# An antibody Fv against a Brevundimonas MarR regulator

A lysine stood out at this site on the target, a MarR-family DNA-binding transcriptional regulator from Brevundimonas. It occupied a loop just ahead of a strand, offering both a charged tip and a long hydrocarbon stem. Every structure and binding effect described here was predicted by computation, and none was measured.

Target: MAYDATTGAAPRRSRRRNALLEALELFRAADPNVRLSTVLAFLYLCENEGFCISELAAASGMTLATASRASRSLIAPGAPGALAPALGLAELRPLGKVRALHLSPAGRDLRDRLDATIVQATTII

Starting Fv: VH: DVQLQESGPGLVKPSQSLSLTCSVTGYSITSPNFLNWIRQFPGNKLEWMGYIIYNGGTQYNPSLKNRVSITRDTSKNQFFLKLNSVTAEDTARYYCTRMMEGLDYWGQGTLVTVSA VL: DIVMTQSQKFMSTSVGDRVSITCKASQNVDDLLAWYQQKPGQSPKLLIYSASDRYTGVPDRFTGSGSGTDFTLTINNMKSEDLADYFCQQMSGNVFTFGAGTKLELK

Structure prediction before any mutation:
Amino acid sequence: MAYDATTGAAPRRSRRRNALLEALELFRAADPNVRLSTVLAFLYLCENEGFCISELAAASGMTLATASRASRSLIAPGAPGALAPALGLAELRPLGKVRALHLSPAGRDLRDRLDATIVQATTII
Amino acid sequence: DVQLQESGPGLVKPSQSLSLTCSVTGYSITSPNFLNWIRQFPGNKLEWMGYIIYNGGTQYNPSLKNRVSITRDTSKNQFFLKLNSVTAEDTARYYCTRMMEGLDYWGQGTLVTVSA
Amino acid sequence: DIVMTQSQKFMSTSVGDRVSITCKASQNVDDLLAWYQQKPGQSPKLLIYSASDRYTGVPDRFTGSGSGTDFTLTINNMKSEDLADYFCQQMSGNVFTFGAGTKLELK
């Protein structure tokens, strides 16, 4: 797909991928085998920092087991309860009676890159 | 403080339907969580009957074979249990509960006896 | 359904003892396991969630351990107020299931 230099506009078949593909490539760069549940858990967390794992499950429609595995694969390697690949995109912090999920610095960077991709997209698909 | 309180008839005849109300205070049932019905039989066996989540989605114990439904009224902050075609084997103490990381709030439970 | 087995229905103990109550799941439940205490005439109370995390207000003498299929609730320095029924519960499957319970009794 080549850039159309004759108009000076972004080409209809630009070298940039569509917003959805570019977003999925960002996740694939973090983990080549990322599960859809992990992607969704991260995205729900972006809108709902401070949720515990059960709140994330309820909001996303995942089972508690799926949300737990997804959330634990998002926290840092070596953190209590971390599950490989342990991407380091989230943190579990104490919050009263439960532990709450928050974006890590790396997770916030990924959120910002995803947001930039969508805002600047020429197409979604 | 979060409180859950069961209410409903304590005596139900066989083949009729059992209907219970859980009234929730100190917490909105539209918040993301799992709101459950649990029953405890004579002899202390605990059985999960099902839950309703914040968007109205439900999951039921298949052992209840479509006899169970859980509904809610968000304007009253209440959720409900209906169990159809009851028998003496449905005699139990019925609890409504909230689940976060575990079942952290329980009502006091209401005894329902199924007897002719 | 995931079957939760508490192999001992009754356990005799004395004040001051270390008591271990076991729970075995019929398949892997990760750490999605909770422990409850129930005294006569009362509702169950959450003690441990996520296999090892103490609920707020639960004394330090209660500890949970294990993951996967084998779980243990340990009471250090058993006190008379700890005489109760104890239940494990898994939240990994689509159907939440409980163990049959273990009753602690005095010797």

Residues are numbered sequentially along each chain, without an antibody numbering scheme. Antibody residues are marked heavy or light, and all others belong to the target.

In the starting model, the light chain's CDR-L2 met that lysine, Lys97, and nearby Arg99. CDR-L1 faced the helical stretch from Leu64 to Arg72, while the heavy chain covered Phe51 to Ala59.

## Round 1: heavy Asn33Trp

Heavy Asn33Trp sharply decreased predicted affinity relative to the starting design, the first running best. The CDR-H1 asparagine had only grazed Ala58, and the variant could not be placed reliably on the target. A bulky indole may have disturbed the loop that presented heavy Pro32 and Phe34.

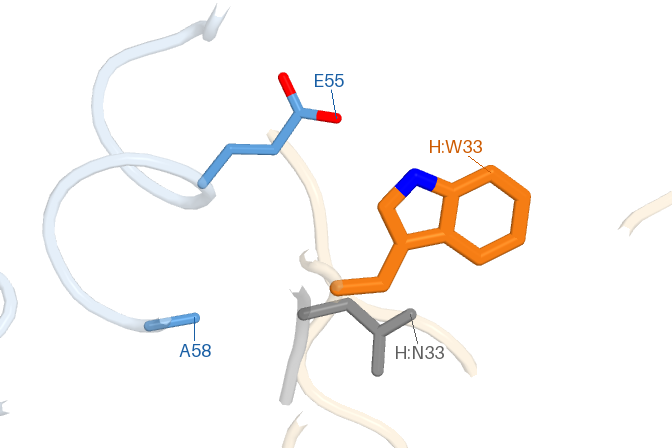
Heavy Asn33Trp near Glu55 and Ala58, with the old side chain gray, the new one orange and target residues blue. Each close-up shows one of several predicted models, with close polar atoms joined by dashes; the description keeps to bonds found in a majority of the models.

## Round 2: heavy Pro32Ala/Met100Pro

With heavy Pro32Ala/Met100Pro, predicted affinity decreased. Heavy Pro32 had rested on Phe51, Glu55 and Ala59, while heavy Met100 in CDR-H3 lay against Glu55 and hydrogen-bonded to Ser54 through its backbone. Alanine offers less surface, and proline lacks a backbone NH. Either could have mattered, but the variant's binding geometry was uncertain.

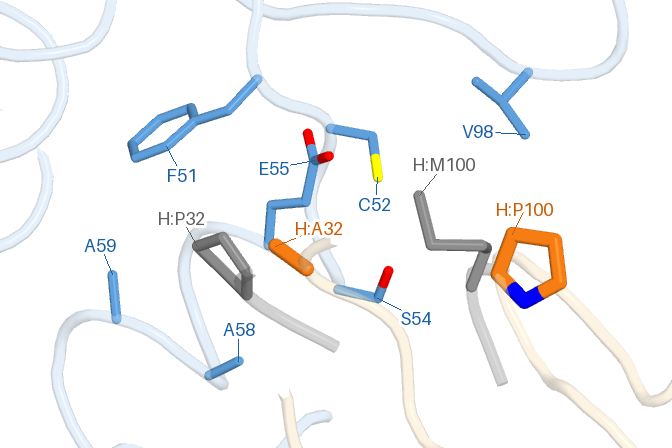
Heavy Pro32Ala/Met100Pro with Phe51, Cys52, Ser54, Glu55, Ala58, Ala59 and Val98.

## Round 3: heavy Pro32Glu

Heavy Pro32Glu also decreased predicted affinity. No dependable complex emerged, so the explanation is an inference: the swap removed a compact, nonpolar ring from Phe51 and Ala59 and put a negative charge near Glu55.

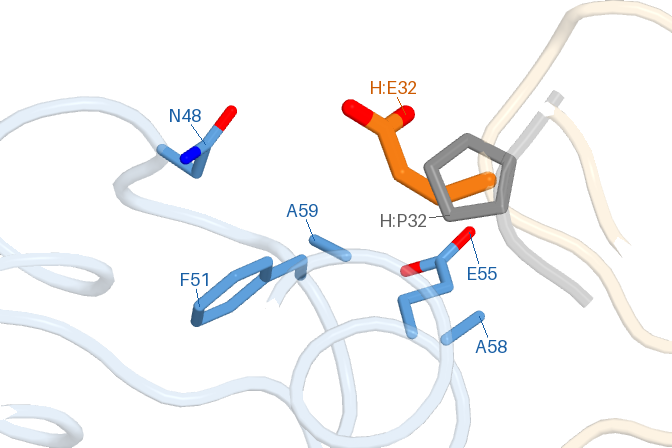
Heavy Pro32Glu among Asn48, Phe51, Glu55, Ala58 and Ala59.

## Round 4: heavy Phe34Asp/light Asp53Gly

Heavy Phe34Asp/light Asp53Gly brought a large decrease in predicted affinity. Heavy Phe34 had covered Ser54, Ala57 and Ala58, a patch with little to compensate a buried carboxylate. Light Asp53 in CDR-L2 had formed a salt bridge with Arg99, which glycine cannot do. The variant's placement was unresolved, and the effects of the swaps could not be separated.

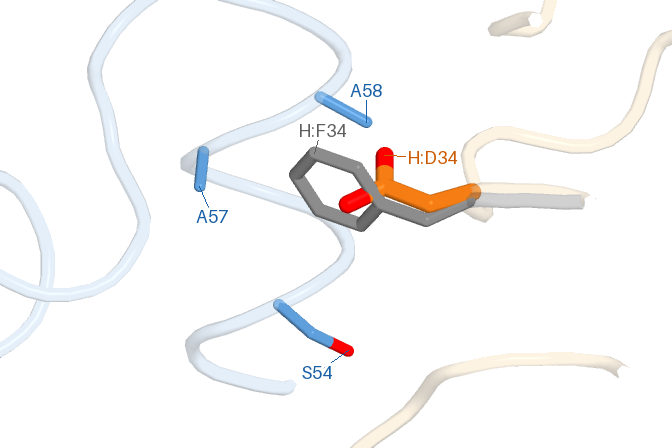
Heavy Phe34Asp beside Ser54, Ala57 and Ala58, with the variant laid onto the earlier design's pose.

## Round 5: light Asp31Phe/Tyr55Leu

Predicted affinity decreased with light Asp31Phe/Tyr55Leu. Light Asp31 in CDR-L1 had paired with Arg72, and light Tyr55 in CDR-L2 had lain against Lys97 and hydrogen-bonded to it. The pair gave up both a charge and an aromatic face for the lysine. Without a trustworthy model of the complex, neither loss could be singled out.

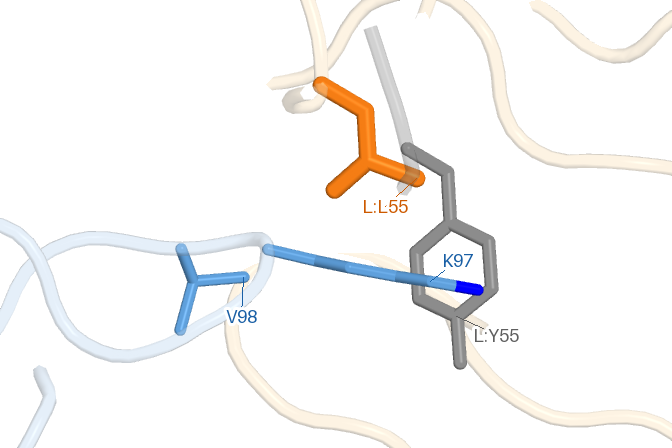
Light Tyr55Leu beside Lys97 and Val98.

## Round 6: heavy Ser31Arg/light Asp53Tyr

Heavy Ser31Arg/light Asp53Tyr increased predicted affinity and became the running best. In CDR-H1, heavy Ser31 had made no lasting contact, and the arginine only brushed Glu55. Light Tyr53 packed against Arg99 in place of the aspartate's salt bridge.

Arg99 found a new partner in heavy Glu101, which left Val98 to form a salt bridge with the arginine and a hydrogen bond to its backbone. Heavy Met100 reached Cys52, while light Tyr55 lost its hydrogen bond to Lys97. Giving Arg99 both a ring and a carboxylate may have helped, although neither swap was tested alone.

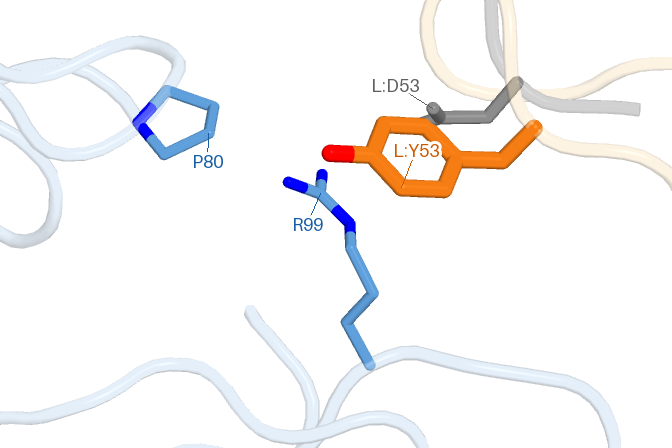
Light Asp53Tyr beside Pro80 and Arg99.

## Round 7: light Leu32Trp

Predicted affinity decreased steeply with light Leu32Trp. The CDR-L1 leucine had fitted against Leu64, Ala65 and Ser68. Tryptophan touched Ile53, Leu64 and Ser68 and hydrogen-bonded to the serine, and heavy Met99 and light Phe96 also met Leu64. However, light Asp30 lost its salt bridge to Arg72, and light Met91 left Leu64. The larger ring probably won its contacts by displacing its neighbors.

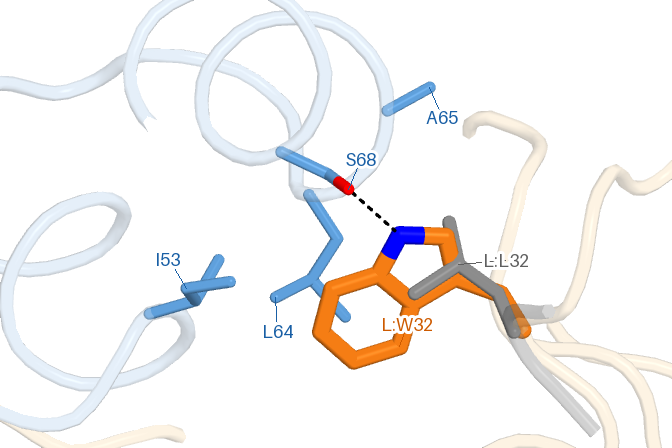
Light Leu32Trp against Ile53, Leu64, Ala65 and Ser68.

## Round 8: light Tyr53Asn

Light Tyr53Asn decreased predicted affinity. Where the tyrosine had rested on Arg99, asparagine scarcely reached it, and heavy Glu101 regaining Val98 did not compensate. This suggested that the broad ring was useful against the arginine.

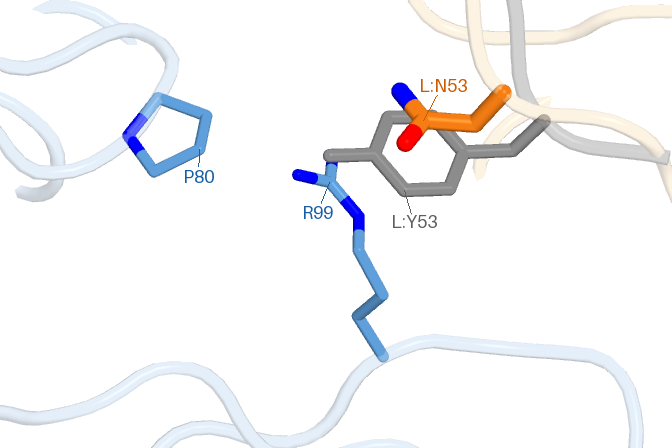
Light Tyr53Asn beside Pro80 and Arg99.

## Round 9: light Tyr55Phe

Light Tyr55Phe left predicted affinity essentially unchanged and was not kept. Both rings lay against Lys97. The tyrosine's hydrogen bond had already disappeared in the running best, so its hydroxyl apparently had little left to contribute.

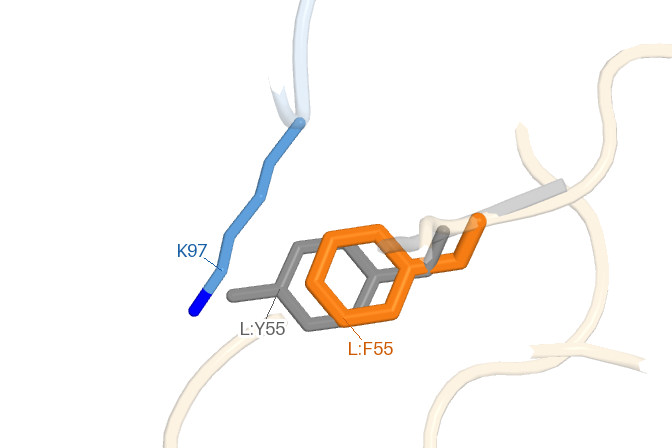
Light Tyr55Phe against Lys97.

## Round 10: light Thr56Ser

Predicted affinity increased with light Thr56Ser, which joined the running best. The CDR-L2 threonine had by then been only skimming Gly96 and Lys97, whereas serine settled against Lys97. Removing a methyl group may have allowed a closer approach.

CDR-H3 shifted too. Heavy Glu101 traded its bonds to Arg99 for packing and a backbone hydrogen bond at Ile53, heavy Met99 gained Leu64, and heavy Met100 lost its hydrogen bond to Ser54. The benefit therefore need not have been local.

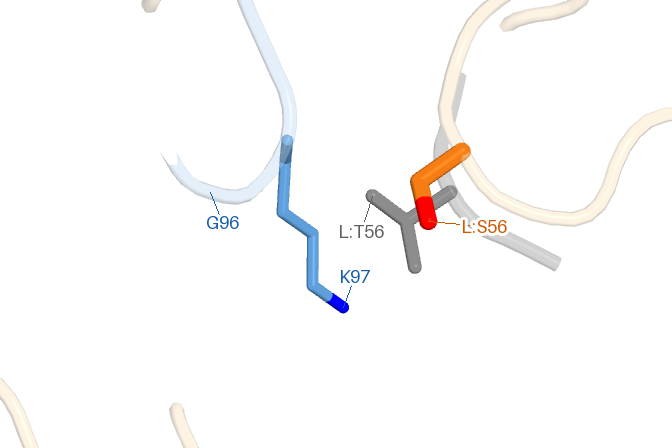
Light Thr56Ser beside Gly96 and Lys97.

## Round 11: light Tyr49Arg

Light Tyr49Arg, a framework swap, decreased predicted affinity. The tyrosine had packed on Val98 and hydrogen-bonded to the backbone of Arg99. Arginine kept Val98 and bonded to the backbone of Lys97 instead, but brought its positive charge close to Arg99. Heavy Glu101 returned to Arg99, giving up Ile53 and the backbone of Ser54. Both the repulsion and this rearrangement plausibly contributed.

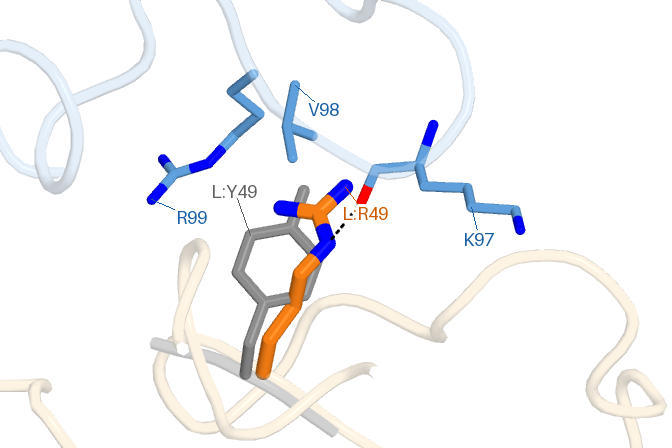
Light Tyr49Arg alongside Lys97, Val98 and Arg99.

## Round 12: heavy Met100His

Heavy Met100His increased predicted affinity and was carried forward. Methionine had touched Cys52 and Glu55, and histidine kept both while adding Val98. Its flat, polar ring seemed suited to spanning the space between the acidic helix residue and the nonpolar strand residue.

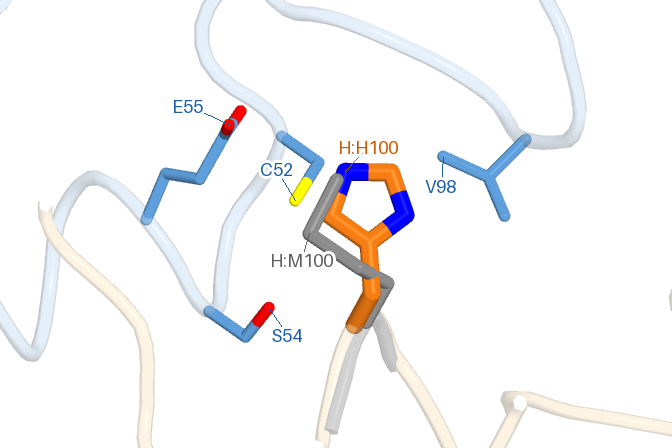
Heavy Met100His among Cys52, Ser54, Glu55 and Val98.

## Round 13: light Tyr55Gly

Light Tyr55Gly decreased predicted affinity. The tyrosine had covered Lys97 and Val98, while glycine kept only a marginal contact with Lys97. Hydrogen bonds from heavy Glu101 to Ser54 and from light Tyr53 to Arg99 also went, and new ones elsewhere, including heavy His100 to Glu55, did not make up the loss. Since phenylalanine had been tolerated, the ring appeared to be what mattered.

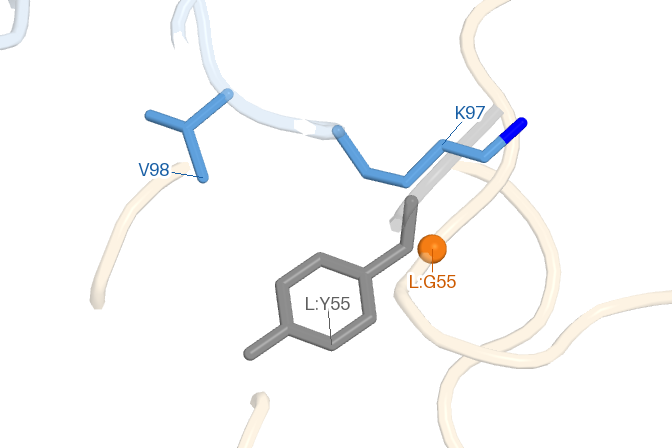
Light Tyr55Gly beside Lys97 and Val98.

## Round 14: heavy His100Thr

A large decrease in predicted affinity followed heavy His100Thr. Threonine kept Cys52 and made a backbone hydrogen bond to Ser54, but lost Glu55 and Val98. Heavy Glu101 again paired with Arg99, losing Cys52 and the Ile53 backbone, and heavy Phe34 left Leu64. The short, branched side chain probably could not fill the space that methionine and histidine had occupied.

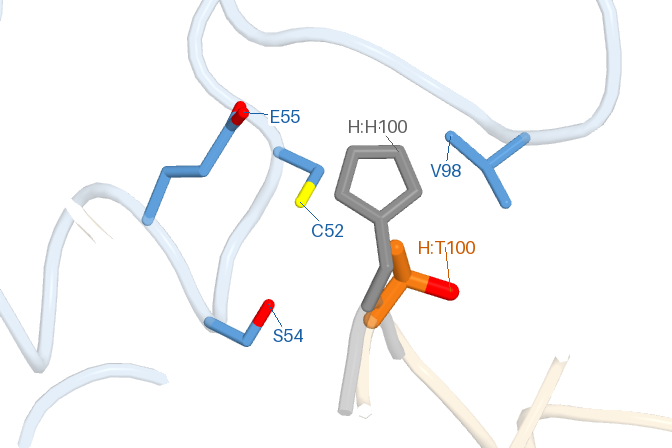
Heavy His100Thr among Cys52, Ser54, Glu55 and Val98.

## Round 15: light Asp31Glu

Predicted affinity held about level with light Asp31Glu, and the swap was not adopted. The aspartate was by then at the fringe of Ser68 and Arg72. The longer glutamate hydrogen-bonded to Ser68 and formed a salt bridge with Arg72. These added contacts did not explain the neutral result.

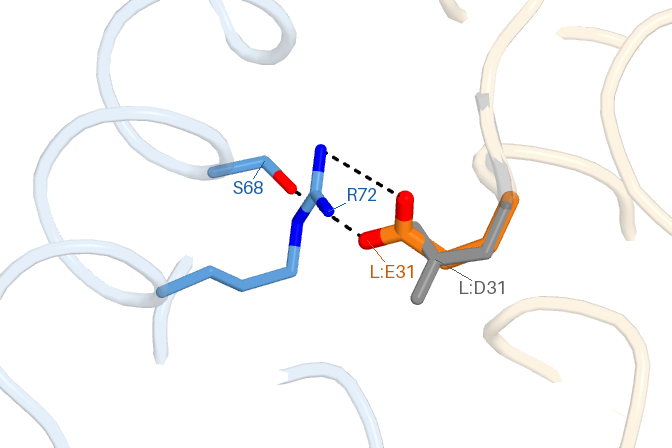
Light Asp31Glu beside Ser68 and Arg72.

## The final design and what the target asks of a binder

The best design overall came from round 12 and carried heavy Ser31Arg/Met100His and light Asp53Tyr/Thr56Ser. Its predicted affinity was far above that of the start, and its interface was modelled with confidence.

Final Fv: VH: DVQLQESGPGLVKPSQSLSLTCSVTGYSITRPNFLNWIRQFPGNKLEWMGYIIYNGGTQYNPSLKNRVSITRDTSKNQFFLKLNSVTAEDTARYYCTRMHEGLDYWGQGTLVTVSA VL: DIVMTQSQKFMSTSVGDRVSITCKASQNVDDLLAWYQQKPGQSPKLLIYSASYRYSGVPDRFTGSGSGTDFTLTINNMKSEDLADYFCQQMSGNVFTFGAGTKLELK

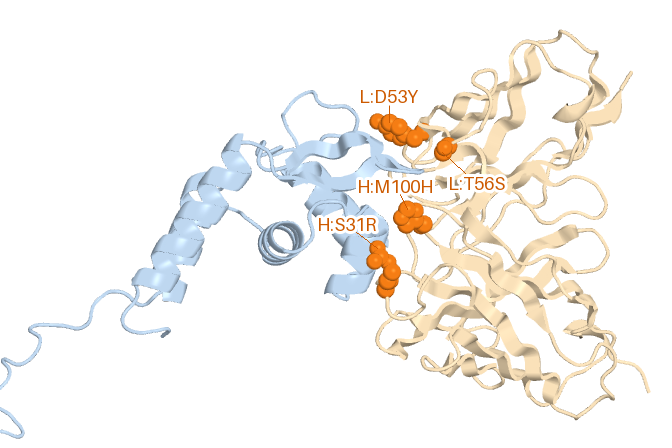
The final complex, with the target pale blue, the binder pale orange and side chains that differ from the start as orange spheres.

Along Lys97, Val98 and Arg99, the predictions favored aromatic side chains: tyrosine at light 49 and 53, and tyrosine or phenylalanine at light 55. A small serine suited light 56, where it lay against Lys97 and formed a backbone-to-backbone hydrogen bond with it.

In the center, they favored histidine at heavy 100, bridging Cys52, Glu55 and Val98, beside heavy Glu101 hydrogen-bonding to Ile53 and Ser54. The surface of Phe51, Ala57, Ala58 and Ala59 was covered by heavy Pro32, Phe34 and Tyr54. On the other helix, leucine at light 32 fitted Ala65 and Ser68, and light Asp30 paired with Arg69 and Arg72. Heavy Tyr54, heavy Glu101 and light Asp30 were never varied, so their roles rested on modelled contacts alone.

The predictions disfavored tryptophan at heavy 33 or light 32, an acid at heavy 32, a positive charge at light 49, and shrinking the side chain at heavy 100, light 53 or light 55. Close fit generally served better than an extra salt bridge or hydrogen bond, especially one gained at a neighbor's expense.